Designing a minibinder against a Mn-dependent transcriptional regulator from Methanopyri

A tyrosine, set among leucines and acidic side chains, marks the binding site on this Mn-dependent transcriptional regulator from Methanopyri. All structures and outcomes described here are computed, not measured.

Target sequence: MVRRTSEEISERMEDYLEALYLLSRRGSGRHVRISELSEYLEVSKPTALEMIRKLADRGLVEYERGLVKLTEKGREIGKEVWDRHREIASFLRFLGVDPKIAERDACAIEHSLHPQSFRRLRKLFHLLKEATGEPTVREILDKVRGEEGDSDGVRHRS

Starting binder sequence: MRRRTRAERRYRFLSRVYAREAAREARAGSPKSPAELFREARAEMVEEFLEMSFGDDPSGPAWLQ

Co-folded model of the target and the binder:
């Protein structure tokens, strides 16, 4: 367990904000039921409520009568977490990493990655993706994704 | 043990949501079973899962094959 300052958003808090962001987008309203949130996160309702109270204390959510609403600040954080996770996971998959491993590692990396580093990695990813048709780039990507007879047994697209 | 990834969590959640909708439709008078209705909705569920998980890059994980 690493110590966190009182002003930092914990990894667990980020998971909740991302979940609320996604669930609010699914529904027609801006509110998310606490029961739906707890089901999505696979935690008990009391556990979810405890975290919702902490997020409310930080001005990131509002909670009333079983309904949770992201504040604008909470929504911005939730969207940012969703975007960052998605880009890192997609890049790893683009490099040939198994989808389950890519998701696991993206979760582990995203909370520790400085925004400057993330921006550079994202830029590299998109430049390589755009250039996949070029012979030199394709050769490099083939080497990265694994040689003929990949020892991991992972299926590769190319 | 090991916490599920966000993608795994989303897939499990969507599966439960779509299964409940299939059951509701069956109780509402469909001649098809809940299982049959769920199978018919699987493509839509997978599309929603990909949008939630991958957004602009919807190539999808191999395990969805």
């Amino acid at each position: 367990m690493v110590r966190r300052t009182s002003e930092e958003i914990s990894e667990r808090m980020e998971d909740y904000l991302e979940a609320l962001y996604l669930l609010s987008r699914r529904g027609s309203g801006r509110h998310v039921r606490i029961s739906e949130l707890s089901e999505y996160l696979e935690v008990s309702k009391p556990t979810a409520l405890e975290m919702i109270r902490k997020l409310a204390d930080r001005g990131l959510v509002e909670y009333e009568r079983g309904l949770v609403k992201l504040t604008e600040k909470g929504r911005e954080i939730g969207k940012e977490v969703w975007d960052r996770h998605r880009e890192i996971a997609s890049f790893l998959r683009f490099l040939g990493v198994d989808p389950k491993i890519a998701e696991r590692d993206a979760c582990a990396i995203e909370h520790s990655l400085h925004p400057q580093s993330f921006r550079r990695l994202r830029k590299l990813f998109h430049l390589l993706k755009e250039a996949t048709g070029e012979p030199t780039v394709r050769e490099i990507l083939d080497k990265v994704r694994g040689e003929e007879g990949d020892s991991d047994g992972v299926r590769h697209r190319s | 043990m090991r916490r599920r990834t966000r993608a795994e969590r989303r897939y499990r959640f969507l599966s439960r949501v779509y299964a409940r909708e299939a059951a509701r439709e069956a109780r509402a008078g469909s001649p098809k079973s809940p299982a049959e209705l769920f199978r018919e909705a699987r493509a839509e569920m997978v599309e929603e899962f990909l949008e939630m998980s991958f957004g602009d890059d919807p190539s999808g994980p191999a395990w969805l094959q």

The tyrosine is target Y40. The 65-residue binder lays its arginine-rich first helix across it, while the second helix reaches target L22 and R26. Each mutant is built on and compared with the best design so far, called the template. Residues belong to the binder unless marked as the target's.

1. E8Q/R20D is expected to weaken binding. In the template, E8 only grazes target K100, while R20, on the first helix, forms a salt bridge with target E39. The mutant has no reliable pose to inspect, but an aspartate cannot replace that bridge and may repel the glutamate.

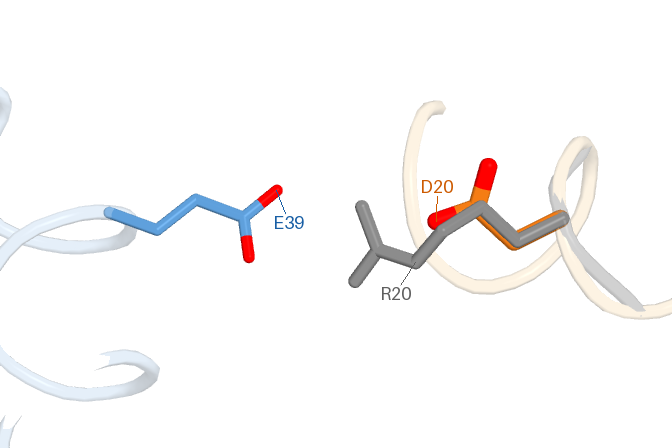
R20D overlaid on the template's pose near target E39, with the old side chain gray, the new one orange and target residues blue. These views use one predicted model apiece and draw its polar contacts as dashes; the text follows the consensus of the predictions, so the two can differ.

2. Against the template, R16K/D56S likely loses on binding. R16 engages both the charge and the backbone of target E39, and D56, in a loop, pairs with target R86. The mutant's placement is uncertain. Lysine keeps the charge with fewer hydrogen-bonding options, and serine is neutral, so either edit could be responsible.

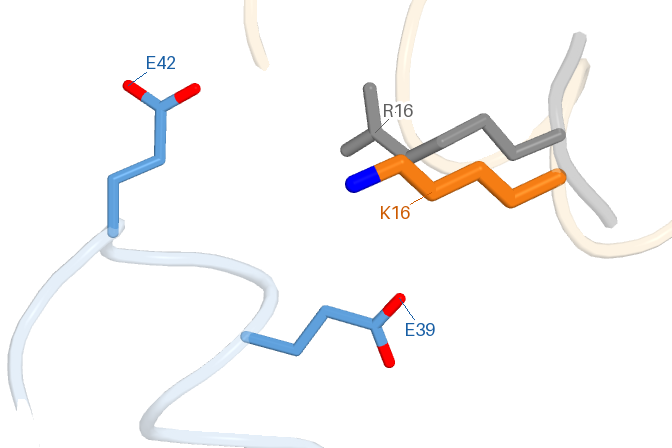
R16K with target E39 and E42.

3. Predicted binding, given R3K/R20L, drops. No dependable pose emerges. R3, in the opening loop, has no steady contact in the template, so suspicion falls on R20L: leucine offers target E39 no charge to pair with.

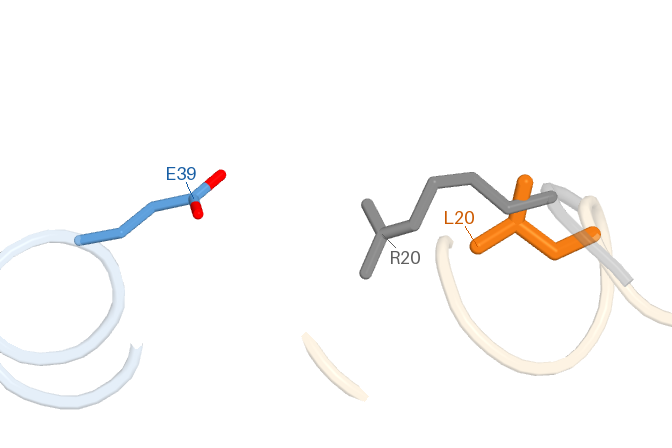
R20L with target E39.

4. S59D/A62L is expected to improve binding, and it becomes the template. Neither third-helix position had a steady contact; now D59 brushes target R93 and L62 brushes target P99. The gain may be largely indirect, since D57 acquires a hydrogen bond to target S90 and a salt bridge with target R93, and A7 a backbone hydrogen bond to target E103.

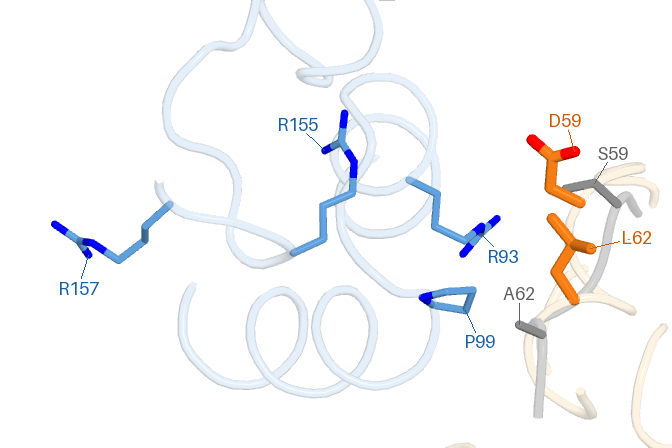
S59D/A62L with target R93, P99, R155 and R157.

5. Against the template, R9E/R20M likely loses heavily on binding. R9, on the first helix, packs against target Y40 and L41. Glutamate puts a shorter, negative side chain beside that nonpolar patch, while methionine cannot maintain the R20 salt bridge. Both could hurt, but the mutant's pose is too uncertain to check.

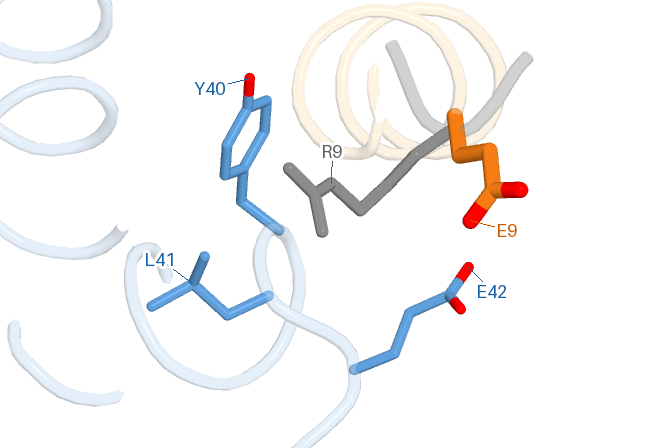
R9E overlaid on the template's pose, with target Y40, L41 and E42.

6. Predicted binding, given R9M/R10M, rises, and both edits are carried forward. M9 preserves the packing on target Y40 and L41. Position 10 gives up a salt bridge with target E18 and a hydrogen bond to target Y40, but stays against the tyrosine and adds target L22. Long, flexible, uncharged side chains plausibly suit this patch, although neither edit is tested alone.

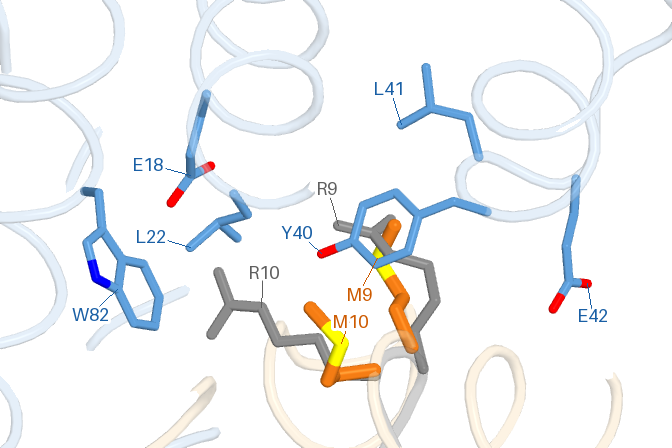
R9M/R10M with target E18, L22, Y40, L41, E42 and W82.

7. R2Y/W63Y is expected to leave binding about as is, so the template stays. In the opening loop, Y2 only skims target R104, which R2 packed against. On the third helix, Y63 covers target P99, K100 and E103 just as W63 did, suggesting that a smaller aromatic ring can do the same job.

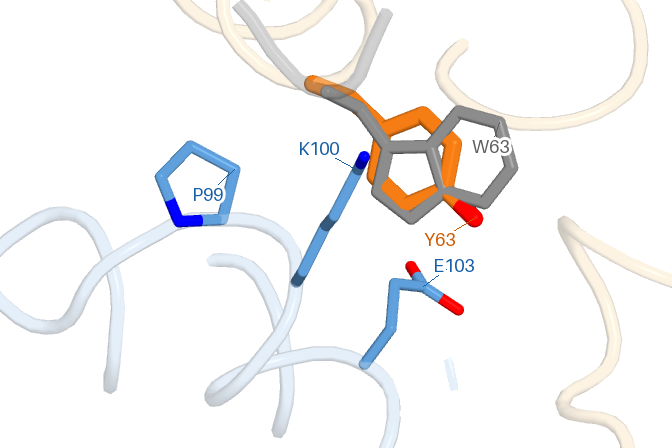
W63Y with target P99, K100 and E103.

8. Against the template, R6W/E48D likely loses on binding by a wide margin. R6, early in the first helix, forms salt bridges with target D15, E18 and E110, which a neutral, bulky tryptophan cannot reproduce. E48D shortens the second-helix side chain that pairs with target R26. With no trustworthy pose, the two effects cannot be separated.

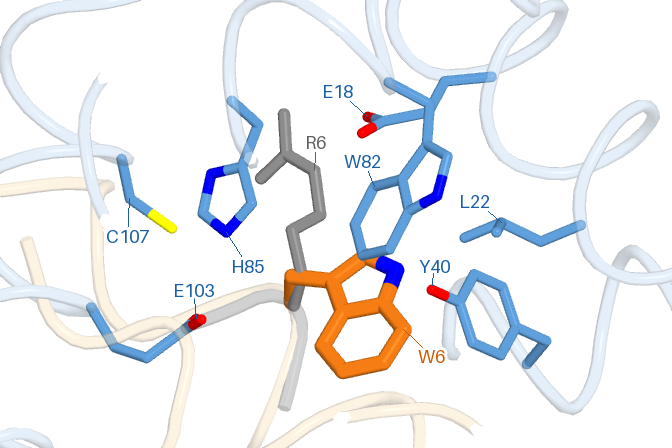
R6W overlaid on the template's pose, with target E18, Y40, W82, H85 and C107.

9. Predicted binding, given E51Y/D59Q, drops. On the second helix, Y51 packs against target R25, which E51 only brushed. Q59, however, leaves target R93 and merely grazes target K129, and the D57 salt bridge with target R93 disappears. Losing these acidic partners for the arginine may outweigh the new packing.

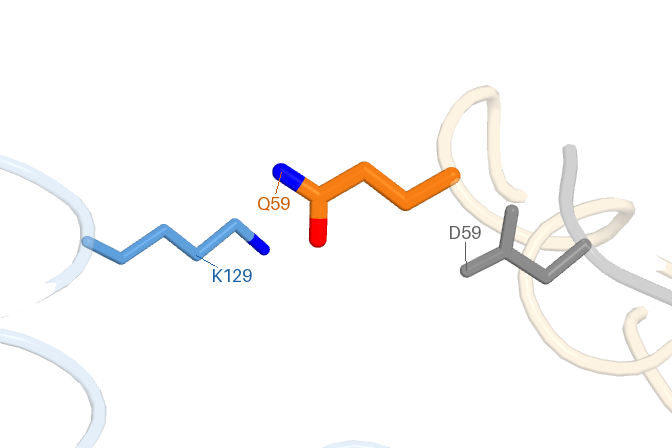
D59Q near target K129, with the template overlaid on the mutant's pose.

10. M10R/E48D is expected to weaken binding sharply. The restored R10 packs on target Y40 but loses target L22, and it does not recover the bridge to target E18. D48 still pairs with target R26. This points toward methionine as the better fit at position 10, though a cost from the shorter acid remains possible.

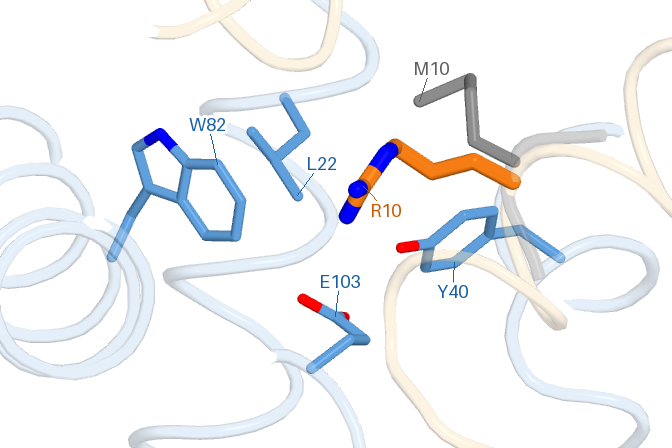
M10R with target L22, Y40, W82 and E103.

11. Against the template, R6H/R20Y likely loses badly on binding. H6 still rests on target W82 and H85 but makes none of the three R6 salt bridges, and Y20 finds no steady partner. The pose shifts, and R16 loses its hydrogen bond to the backbone of target E39. Rings appear to be poor substitutes for arginine opposite these acids.

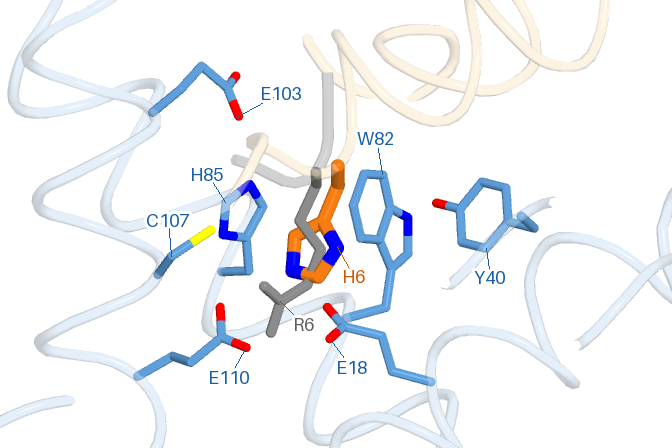
R6H with target E18, W82, H85 and E110.

12. Predicted binding, given S53I/W63K, stays roughly level, and the template is retained. On the second helix, I53 packs against target W82, which serine only grazed, and D56 gains bonds to target R25 and W82. K63 abandons the target P99, K100 and E103 surface and just reaches target R93. Gains and losses may cancel.

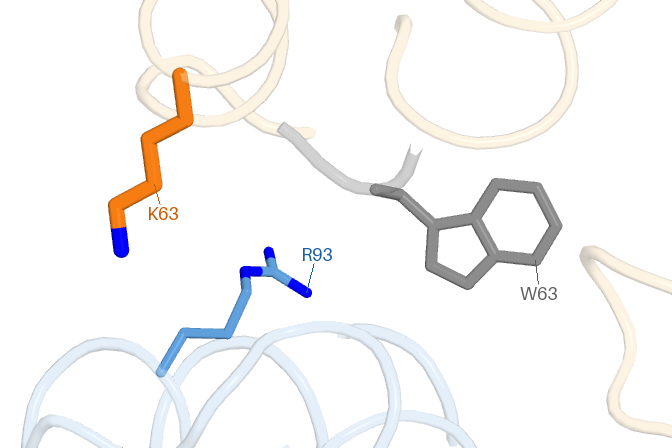
W63K near target R93, with the template overlaid on the mutant's pose.

13. F13D/R20Q is expected to weaken binding greatly. F13, on the first helix, nestles among target L23, E36, E39 and Y40. Aspartate would remove the ring and put negative charge beside two glutamates, while glutamine lacks the charge of R20. These are chemical inferences, as the mutant yields no convincing pose.

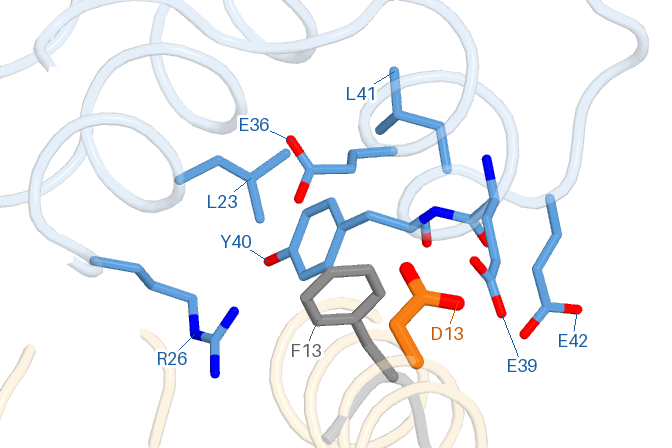
F13D overlaid on the template's pose, with target L23, E36, E39 and Y40.

14. Against the template, A26V/Q65D likely wins on binding, and it becomes the new template. Position 26, on the first helix, has no steady contact before or after, and the terminal D65 loses the backbone hydrogen bond that Q65 made to target K100. Elsewhere, R6 gains target C107, F54 gains target R93, and A7 recovers its hydrogen bond to target E103. The edited residues' own contacts do not explain the result.

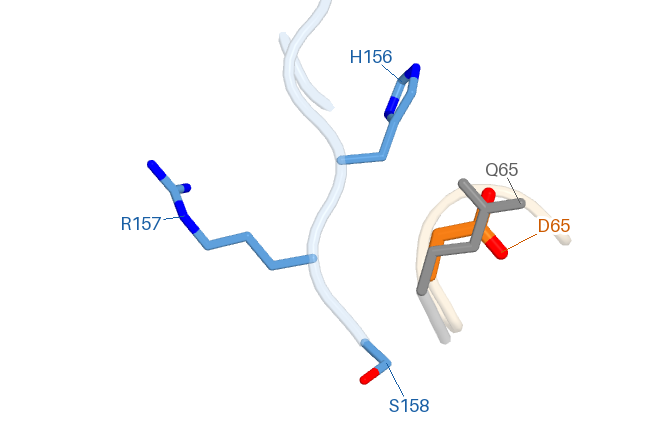
Q65D with target H156, R157 and S158.

15. Predicted binding, given R20A/M52G, drops steeply. Alanine forfeits the bridge to target E39, and glycine removes the second-helix side chain that packed on target L22. M10 also loses that leucine, and F54 moves from target R93 and E103 to target W82. Glycine may loosen the helix as well as leave a gap.

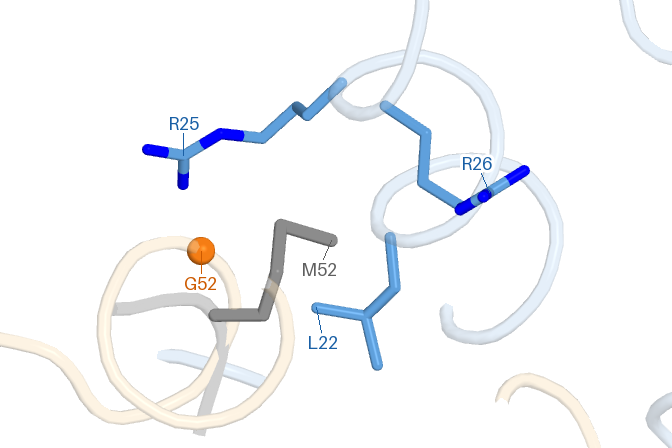
M52G with target L22, R25 and R26.

16. R20W/D65E is expected to weaken binding markedly. W20 makes no steady contact, whereas E65 gains a light touch on target K100. Because the terminal edit is so conservative, the missing salt bridge with target E39 is the likelier cause, consistent with every other replacement of R20.

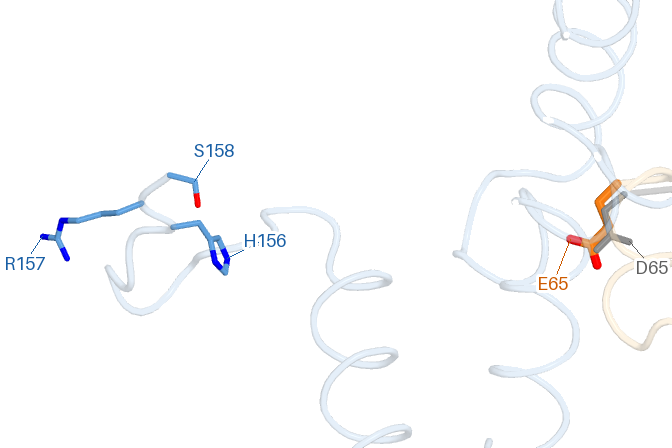
D65E with target H156, R157 and S158.

17. Against the template, E48W/L64T likely loses substantially on binding. W48 packs on target R26 but cannot form the salt bridge, and position 64, on the third helix, has no steady contact either way. The pose shifts, separating M10 from target L22 and W63 from target K100. Packing alone seems not to replace the charge pair.

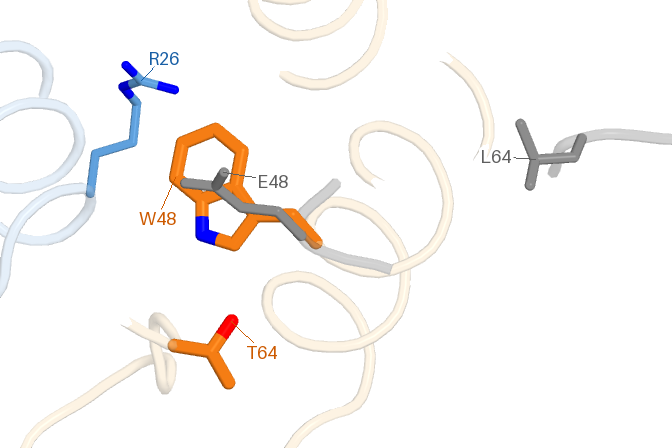
E48W/L64T with target R26.

The best design overall is mutant 14, which carries R9M/R10M/A26V/S59D/A62L/Q65D. It has a confidently modelled interface and is predicted to bind far better than the starting binder.

Final binder sequence: MRRRTRAEMMYRFLSRVYAREAAREVRAGSPKSPAELFREARAEMVEEFLEMSFGDDPDGPLWLD

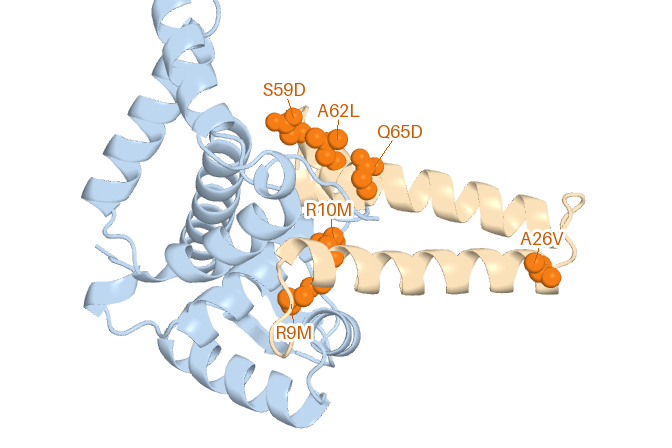
The final complex, with the target pale blue, the binder pale orange and side chains that differ from the start as orange spheres.

Because every mutant carries two edits, preferences at single positions remain inferences. The predictions favor a first helix with a nonpolar center flanked by arginines. Methionines at 9 and 10 and phenylalanine at 13 cover target Y40 and the surrounding leucines, helped by M52 on target L22. R6 serves target D15, E18 and E110, while R16 and R20 hold target E39. Outside that helix, the predictions favor acids facing target arginines: E48 at target R26, and D57, with D59 nearby, at target R93. Positions 2, 53 and 63 appear more tolerant.

The changes to avoid, on these predictions, are replacing R6 or R20, putting acids at 9 or 13, restoring arginine at 10, stripping the side chain from 52, and shortening or neutralizing E48.